# Mutating a minibinder against a bacterial DNA alkylation repair enzyme

The target is a DNA alkylation repair enzyme from bacteria.

Target sequence: MQNYLQEIETITSKAGETVPLQRKAFEGGFSFKQLPFDKQLAIWSYIWTNTKVYRAEMFCLYFLEKHIKNKDEMLAAWPTIKLWQDKINRWETSDGISKIYAQLVEYDAALILPTYKKWNTSTNPWHRRQSIVGLLYYSAHRKHYLPFQVLIDLVALLISDHAYYVEKGVGWTLREIGNIYPKEQEGFLFENATKICAYGYSAGTEKWDKKKREKLKQIRKAARGLNRKNSI

Starting binder: MTKKEALNLLVSIMYELVVEVQTALKNEDTGVDMYAIKGAFKGAYQLASAQAKRMGDKKALKQAESYAPQMAKLVKAYAKLEARKAAQ

The two are predicted to dock like this:
């Protein structure tokens, strides 16, 4: 196992600095590329857990991306790769694995979403973020959509979360929900105007016309007035 | 802004939303964003009614509560207008 870790770290260090060059180096191969998927997954999981090299973490994600269209492999991998979330501490790897997780949700929401519900209440903001950005990733990547209520229920629990990357995740997810369910998303933002963090408001209304955005702003202003200590 | 001023603003927003739907019905305008109007009304009502009760402001509470059945009736009338226009 340690020899495979050292091999991958060496490949990434010799490759060029850009994402395209790193991806080309990944496609150039490594000593274990011919092993069956389950054997490779065990190796990549060891590398993921033990590497301190960001680009080696990205190679682990490139391996999952290579297999993303194989439903049986990805569902078999889920018990292992759901644990990869525990190492996430930066947006680049959070977003990278959210691409994988969102495809898994599309393959089998009943299998995947119970884990998201646990992440949604975690003390770790990266888990909370993943419980929502992992729903859709980008809406354009989805061929089938979960019902609006399934998506928005997880977001609703986080709309007043003040952790920086959770706020960013709320905004991103609200924007992507709006691409699929624009009217329902608008209704949600208006109904919850008092609870939505500034970034969720900004990102969620990004594509709104000026008149609609101004109305929501009025409601939010009133809500802030109700929260002041001075009464009457 | 004081809490009383915020309450009054929320009640005035509820009124404005009622008028917007009334105007749309009068003009037979099916282009109105009813999801946004219903969401805004529901949000404003929840806040205004809770705050009016907390403050003991019976006038504001009566105003907010009077708008709720009016909006419910208007929403039903608007849905009928949409159905009639779709059948034409």
């Amino acid at each position: 196992m340690q020899n495979y870790l050292q091999e991958i770290e060496t490949i990434t260090s010799k490759a060029g600095e850009t994402v395209p060059l790193q991806r080309k180096a990944f496609e150039g191969g490594f000593s274990f590329k011919q092993l069956p998927f389950d054997k490779q997954l065990a190796i990549w999981s060891y590398i993921w857990t033990n590497t301190k090299v960001y680009r080696a973490e990205m190679f682990c994600l490139y391996f999952l991306e290579k297999h993303i269209k194989n439903k049986d492999e990805m569902l078999a991998a889920w018990p292992t790769i759901k644990l990869w979330q525990d190492k996430i501490n930066r947006w680049e790897t959070s977003d990278g694995i959210s691409k994988i997780y969102a495809q898994l949700v599309e393959y089998d929401a009943a299998l995947i979403l119970p884990t998201y519900k646990k992440w949604n209440t975690s003390t770790n903001p990266w888990h909370r973020r993943q419980s929502i950005v992992g729903l859709l990733y980008y809406s354009a990547h989805r061929k089938h959509y979960l019902p609006f209520q399934v998506l928005i229920d997880l977001v609703a629990l986080l709309i007043s979360d003040h952790a920086y990357y959770v706020e960013k995740g709320v905004g991103w997810t609200l924007r992507e929900i709006g691409n699929i369910y624009p009217k329902e998303q608008e209704g949600f933002l208006f109904e919850n105007a008092t609870k939505i963090c500034a970034y969720g408001y900004s990102a969620g209304t990004e594509k709104w016309d000026k008149k609609k955005r101004e109305k929501l702003k009025q409601i939010r202003k009133a809500a802030r007035g109700l929260n002041r200590k001075n009464s009457i | 802004m004081t809490k009383k001023e915020a309450l009054n603003l929320l009640v005035s927003i509820m009124y404005e939303l009622v008028v917007e739907v009334q105007t749309a019905l009068k003009n037979e305008d099916t282009g109105v964003d009813m999801y946004a109007i219903k969401g805004a009304f529901k949000g404003a009502y929840q806040l205004a009614s809770a705050q009016a009760k907390r403050m003991g402001d019976k006038k504001a509470l009566k105003q907010a509560e009077s708008y709720a059945p009016q909006m419910a009736k208007l929403v039903k009338a608007y849905a009928k207008l949409e159905a009639r226009k779709a059948a034409q």

Every structure and mutation effect here comes from computational prediction rather than measurement.

## Trial 1: Asp33 to Asn

What Asp33 to Asn does to predicted binding, relative to the starting design, is improve it greatly. In a binder loop, Asp33 forms salt bridges with the target's Lys183 and Lys212 but sits near the like charge of Glu186. Neutral Asn gives up those bridges, packs against Lys183, and hydrogen bonds to its backbone and to Glu186.

Turning repulsion into a hydrogen bond probably outweighs the lost bridges and some lost packing along the binder's first helix. Asn33 is carried forward.

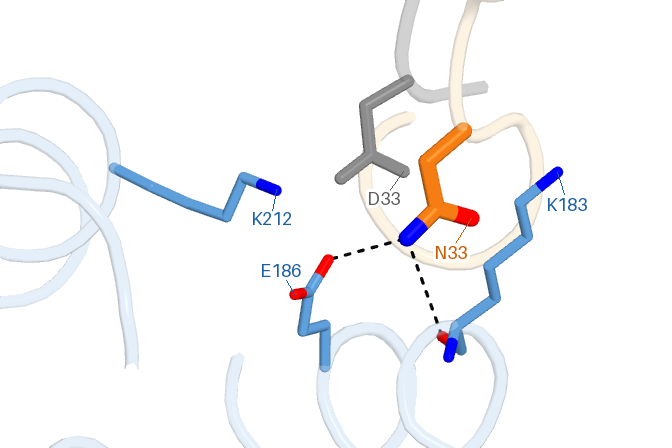
Asp33 to Asn, with the old side chain in gray, the new one in orange, and target residues Lys183, Glu186 and Lys212 in blue. Dashes in these pictures mark polar contacts in a single prediction; the discussion ignores those that don't recur across predictions.

## Trial 2: Leu47 to Ile

The outcome for Leu47 to Ile is a binder predicted to be looser than the best design so far. This second-helix position trades packing against the target's Leu226 for Thr194. Elsewhere, binder Leu10 gains the target's Ile219, but Asn33 loses its hydrogen bond to the target backbone, which may account for the drop. Leu47 stays.

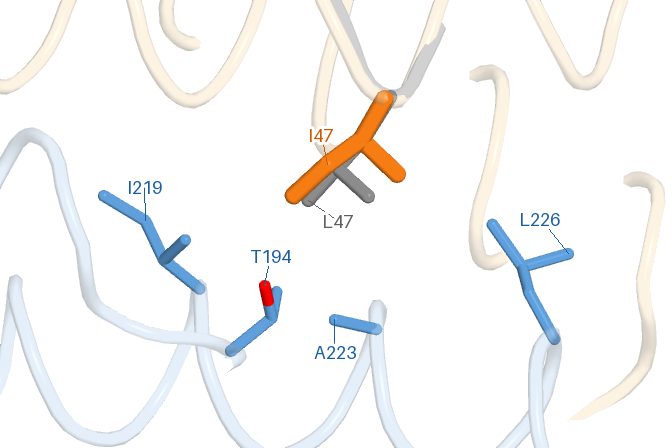
Leu47 to Ile, with target residues Thr194, Ile219, Ala223 and Leu226.

## Trial 3: Ala44 to Ser

Here the binder carries Ala44 to Ser, and it is predicted to match the best design so far. Ala44, in the second helix, has no consistent target contact, and Ser only grazes the target's Ile219. The added hydroxyl seems to find no partner, and Ala44 remains.

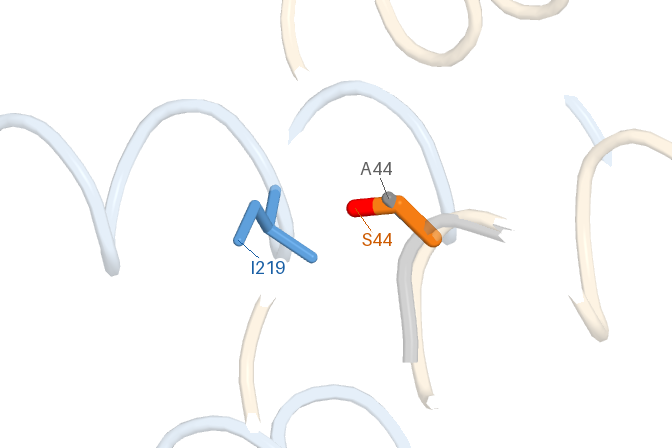
Ala44 to Ser, with target residue Ile219.

## Trial 4: Thr2 to Ser and Asn33 to Met

Together, Thr2 to Ser and Asn33 to Met sharply reduce predicted binding. Beforehand, Thr2 brushes the target's Arg228, while Asn33 hydrogen bonds to its Lys183 backbone and Glu186. Afterward, the binder cannot be placed reliably, so its new contacts are unknown. Met lacks Asn's hydrogen-bonding amide, a plausible cause, but neither mutation is tested alone. Both are dropped.

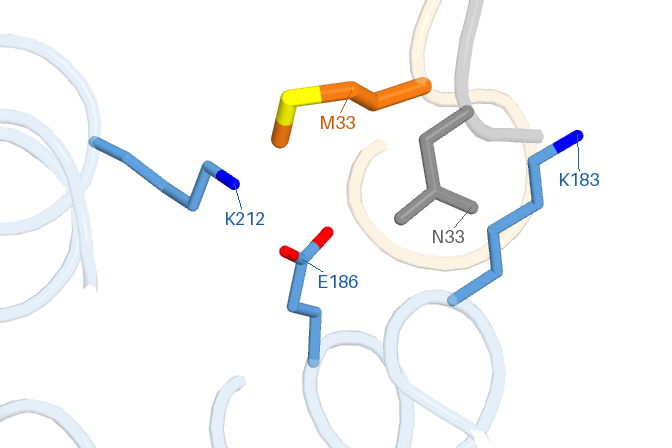
Asn33 to Met, with target residues Lys183, Glu186 and Lys212.

## Trial 5: Tyr15 to Lys and Gln51 to Gly

With Tyr15 to Lys and Gln51 to Gly, the prediction is a tighter binder than the best design so far. Neither Tyr nor Lys at position 15, in the first helix, holds a target contact. In the second helix, Gln51 rests against the target's Leu226, which Gly hardly reaches.

Meanwhile, binder Leu10 and Leu47 gain packing against the target's Leu226 and Ala223, respectively. Removing the Gln side chain may let these leucines settle in, although the credit cannot be assigned to either mutation. Both are carried forward.

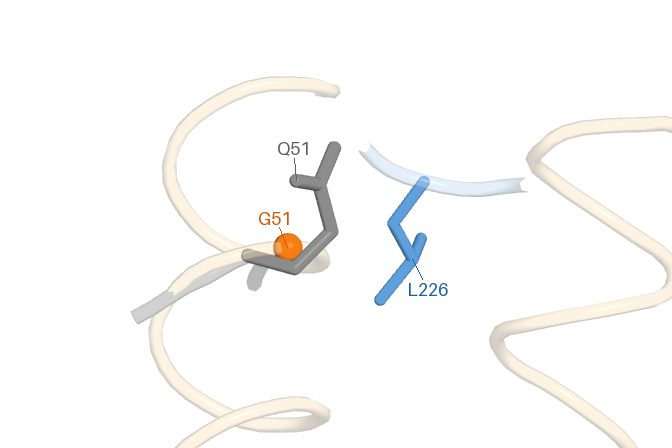
Gln51 to Gly, with target residue Leu226.

## Trial 6: Asn33 to Asp

Next is the binder carrying Asn33 to Asp, which is predicted to underperform the best design so far. Asp recovers a salt bridge with the target's Lys212, but loses Asn's packing and hydrogen bonds and returns a negative charge beside Glu186. A neutral amide again seems the better fit for this patch of mixed charge, so Asn33 stays.

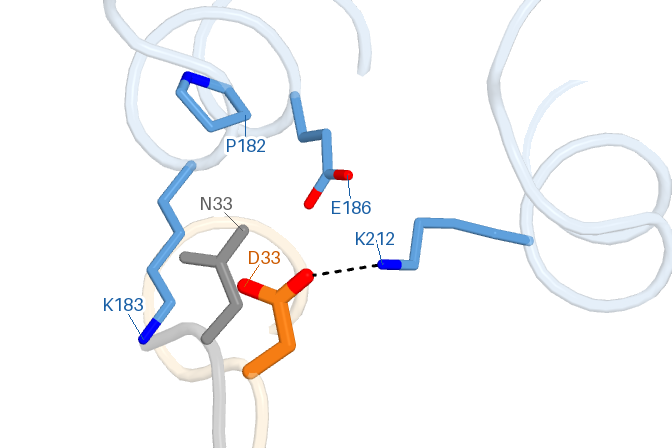
Asn33 to Asp, with target residues Pro182, Lys183, Glu186 and Lys212.

## Trial 7: Tyr35 to Asn and Ala36 to Ser

The effect of Tyr35 to Asn with Ala36 to Ser is to lower predicted binding. In the second helix, Tyr35 lies against the target's Lys183 and Glu184, whereas the smaller Asn only skims them and Gly187. Ser36 keeps Ala's contact with the target's Phe190 and adds Glu186. The cost could come from losing a broad aromatic surface or from placing a hydroxyl beside a hydrophobic ring. Neither mutation is kept.

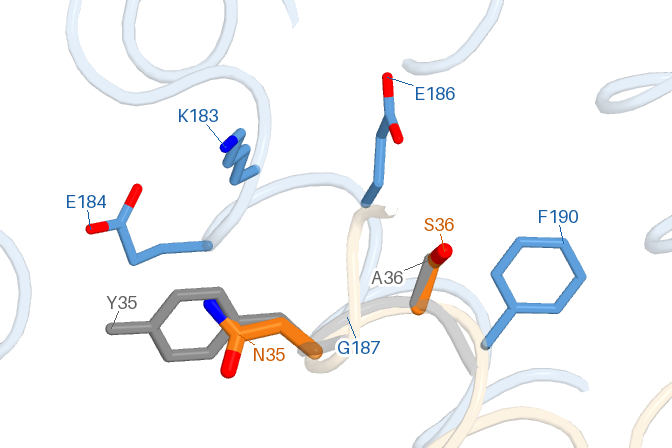
Tyr35 to Asn and Ala36 to Ser, with target residues Lys183, Glu184, Glu186, Gly187 and Phe190.

## Trial 8: Asn33 to Tyr and Lys42 to His

For Asn33 to Tyr with Lys42 to His, the computed outcome is a far looser binder than the best design so far. Tyr33 still leans on the target's Lys183 but makes neither of Asn's hydrogen bonds. In the second helix, His42 still meets the target's Glu191, but without Lys's salt bridge. Packing alone apparently cannot replace these polar interactions, though each mutation's share is unclear. Both are discarded.

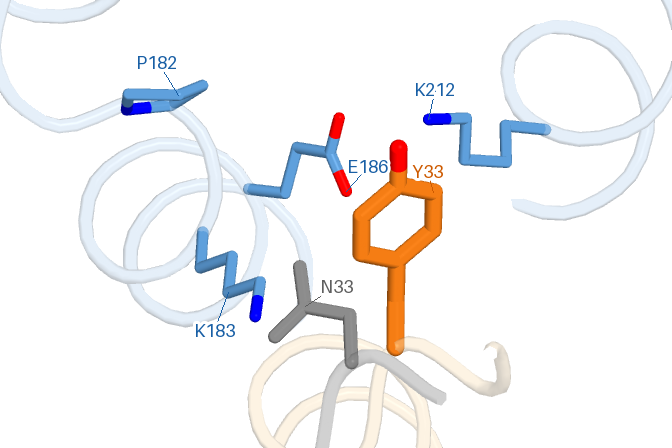
Asn33 to Tyr, with target residues Pro182, Lys183, Glu186 and Lys212.

## Trial 9: Gly31 to Asn and Ala79 to Glu

This binder carries Gly31 to Asn and Ala79 to Glu, and it roughly equals the best design so far in predicted binding. Loop residue Gly31 lightly touches the target's Lys183, while Asn makes no lasting contact. Position 79, in the third helix, engages the target in neither form. Binder Arg54 gains a hydrogen bond to the target's Asn227 without evident benefit, and neither mutation is kept.

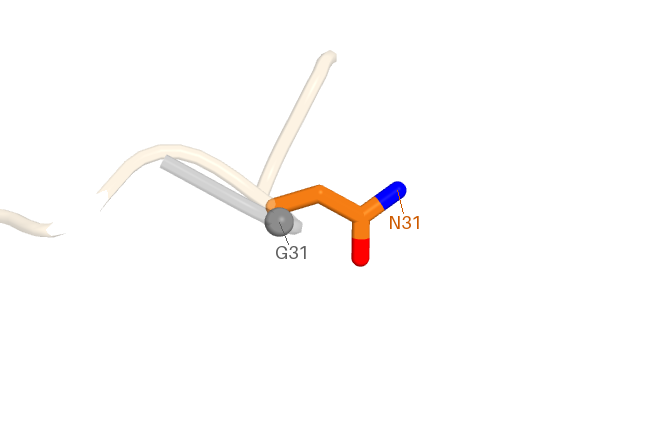
Gly31 to Asn, with no target residue close enough to draw.

## Trial 10: Asn33 to Ala

What Asn33 to Ala does to predicted binding is weaken it. Ala loses the contacts with the target's Lys183 and Glu186, and binder Met1 leaves the target's Ala222. New polar links from binder Glu16, Gly39 and Arg54 to the target's Lys215, Glu191 and Asn227, respectively, do not compensate. Because Ala is also uncharged, Asn probably contributes through its own contacts as well as by avoiding repulsion. Asn33 is retained.

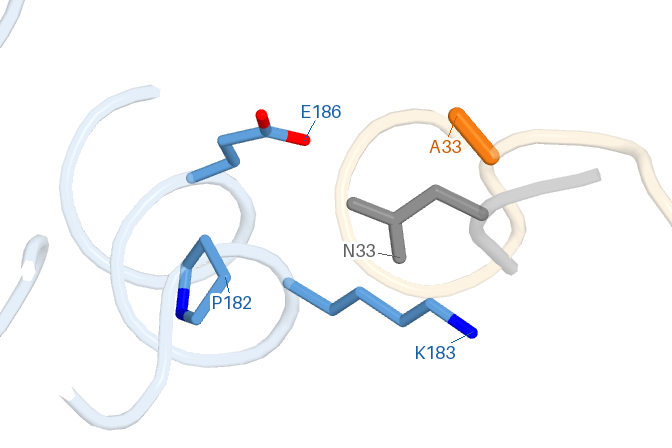
Asn33 to Ala, with target residues Pro182, Lys183 and Glu186.

## Trial 11: Tyr35 to His and Ala40 to Ile

The result of Tyr35 to His with Ala40 to Ile is a binder expected to be much looser than the best design so far. His35 preserves Tyr's contacts with the target's Lys183 and Glu184. Ala40, in the second helix, sits against the target's Phe190, and Ile extends to Lys215 and Ile219 too.

Binder Asn33, however, loses its hydrogen bond to the target backbone. Extra bulk at position 40 may push the binder out of alignment, but His35 could also be responsible. Both mutations are dropped.

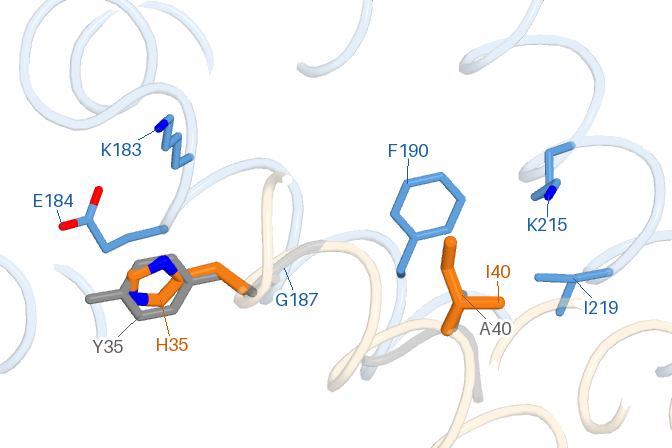
Tyr35 to His and Ala40 to Ile, with target residues including Lys183, Glu184, Phe190, Lys215 and Ile219.

## Trial 12: Leu47 to Ile

Here the binder carries Leu47 to Ile, now alongside Lys15 and Gly51, and it is predicted to match the best design so far. Both Leu and Ile pack against the target's Thr194 and Ala223. Elsewhere, binder Leu10 trades the target's Leu226 for Ile219, binder Ala6 loses the target's Gly225, and binder Gly39 and Arg54 gain hydrogen bonds.

Unlike in trial 2, position 47 keeps its partners and Asn33 is undisturbed, which may explain why the same swap is now tolerated. Leu47 stays.

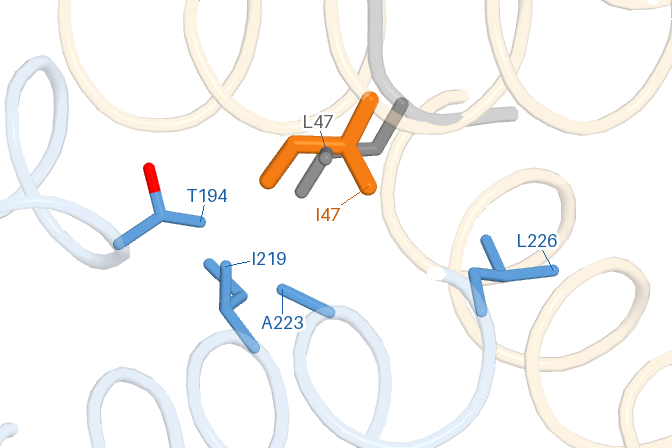
Leu47 to Ile, with target residues Thr194, Ile219, Ala223 and Leu226.

## Trial 13: Ala6 to Ile and Ile13 to Met

Ala6 to Ile and Ile13 to Met together do essentially nothing to predicted binding. In the first helix, Ile6 covers the same target residues as Ala: Ala222, Gly225 and Leu226. Ile13 only brushes the target's Gln218 and Ile219, while Met packs against Lys215 and Ile219. Binder Met1 and Leu10 lose packing, perhaps cancelling that gain. Neither mutation is adopted.

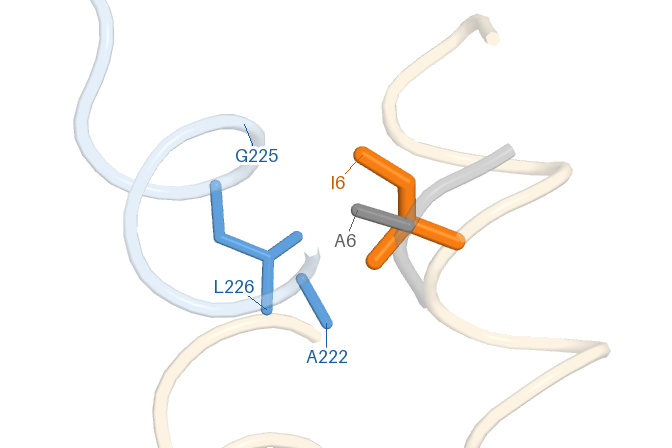
Ala6 to Ile, with target residues Ala222, Gly225 and Leu226.

## Trial 14: Glu16 to Leu

For Glu16 to Leu, the prediction is a looser binder than the best design so far. Glu16, in the first helix, just reaches the target's Lys215, and Leu has no stable contact. Lost attraction between opposite charges is possible, but the contacts alone do not explain the decline. Glu16 remains.

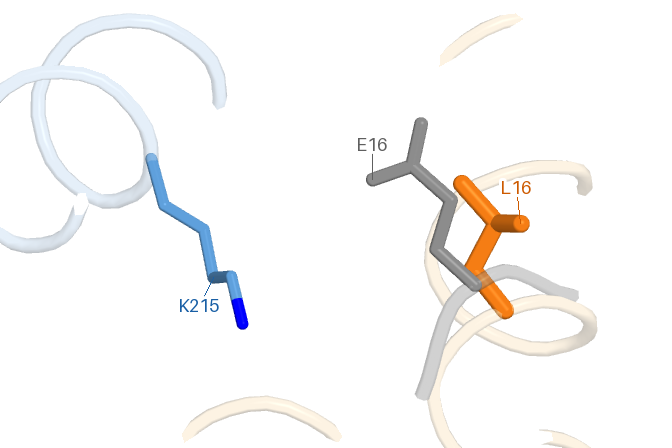
Glu16 to Leu, with target residue Lys215.

## Trial 15: Gly43 to Thr

Next is the binder carrying Gly43 to Thr, which is predicted to outperform the best design so far. Gly43, in the second helix, has no consistent target contact, whereas Thr hydrogen bonds to the target backbone at Phe190 and Glu191. Its short side chain appears to bring a hydroxyl within reach without disturbing neighboring contacts. Thr43 is carried forward.

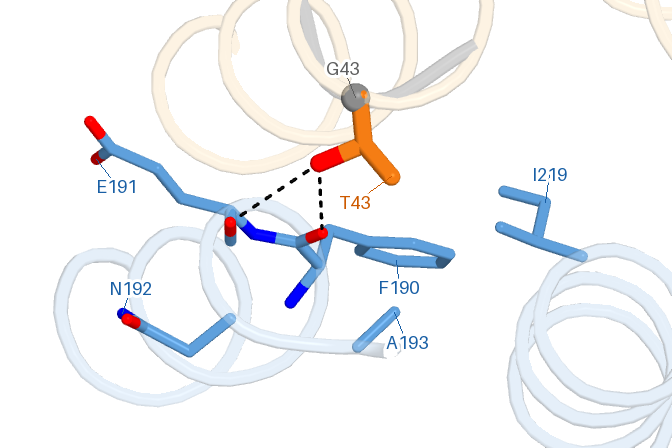
Gly43 to Thr, with target residues Phe190, Glu191, Asn192, Ala193 and Ile219.

## Trial 16: Met1 to Trp

Met1 to Trp has almost no effect on predicted binding. Trp keeps Met's packing against the target's Lys221 and Ala222, adds Gln218, and makes a backbone hydrogen bond with Arg228. Extra contacts may be worth little at a chain end, which is often mobile. Met1 stays.

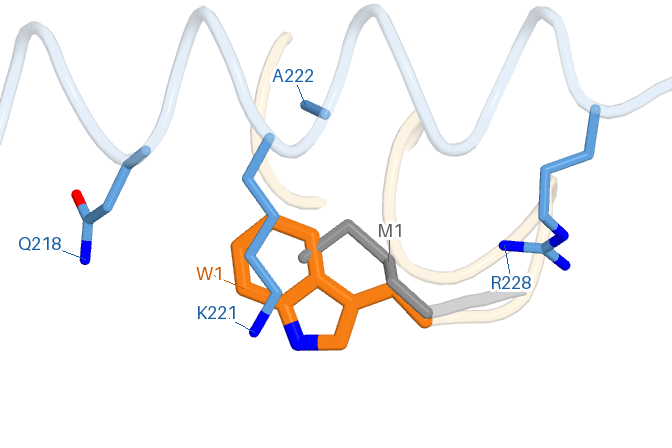
Met1 to Trp, with target residues Gln218, Lys221, Ala222 and Arg228.

## Trial 17: Val32 to Trp and Ala40 to Leu

With Val32 to Trp and Ala40 to Leu, the modelled outcome is weaker binding than the best design so far. Loop residue Val32 grazes the target's Lys183, while Trp finds no lasting partner. Leu40 keeps Ala's contact with the target's Phe190 and adds Lys215 and Ile219. Binder Lys3, Leu10 and Thr43 also gain packing, while Leu9 loses some.

As in trial 11, a larger residue 40 touches more of the target in a design that fares worse. That suggests crowding, although both trials include a second mutation. Val32 and Ala40 remain.

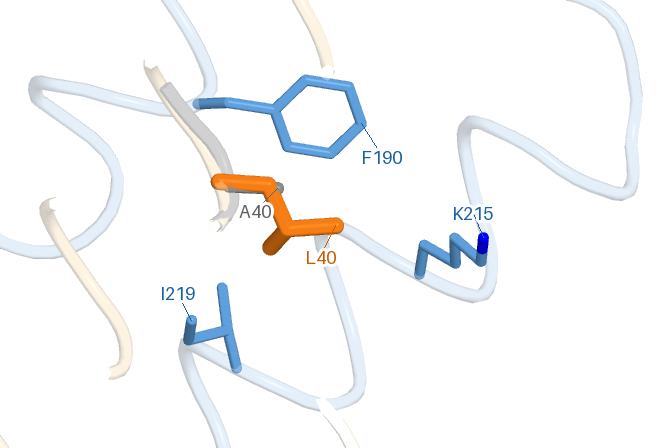
Ala40 to Leu, with target residues Phe190, Lys215 and Ile219.

## The design with Tyr15 to Lys, Asp33 to Asn, Gly43 to Thr and Gln51 to Gly

The best design overall combines these four mutations. Its interface is modelled with confidence, and it is predicted to bind far better than the starting design.

Final binder: MTKKEALNLLVSIMKELVVEVQTALKNEDTGVNMYAIKGAFKTAYQLASAGAKRMGDKKALKQAESYAPQMAKLVKAYAKLEARKAAQ

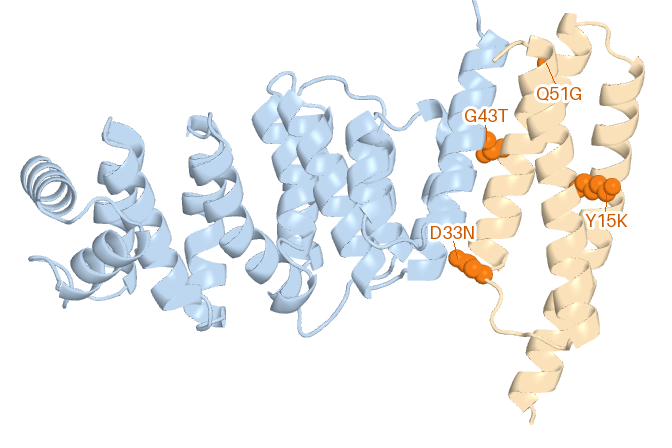
The whole final complex, with the target in pale blue, the binder in pale orange, and side chains that differ from the start as orange spheres.

## What this target wants from a binder

The predictions favor compact, neutral side chains that hydrogen bond to the target backbone. The clearest are binder Asn33, which engages the target's Lys183 and Glu186, and binder Thr43, which reaches its Phe190 and Glu191. Single mutations support both, as well as keeping Glu16 over Leu.

Paired mutations more tentatively favor aromatic Tyr35 against the target's Lys183 and Glu184, small Ala36 and Ala40 against its Phe190, and positive Lys42 opposite its Glu191. Binder Lys15 and Gly51 are supported only as a pair. In the final model, the binder's nonpolar Met1, Ala6, Leu9, Leu10, Ile13 and Leu47 cover the target helix from Gln218 to Leu226, and binder Glu20 forms a salt bridge with the target's Lys215.

The predictions argue against a negative charge or a missing amide at binder position 33 and, less firmly, against bulk at position 40. Added packing alone brings no predicted gain in these trials, so the favored approach is to fit it around the existing hydrogen bonds.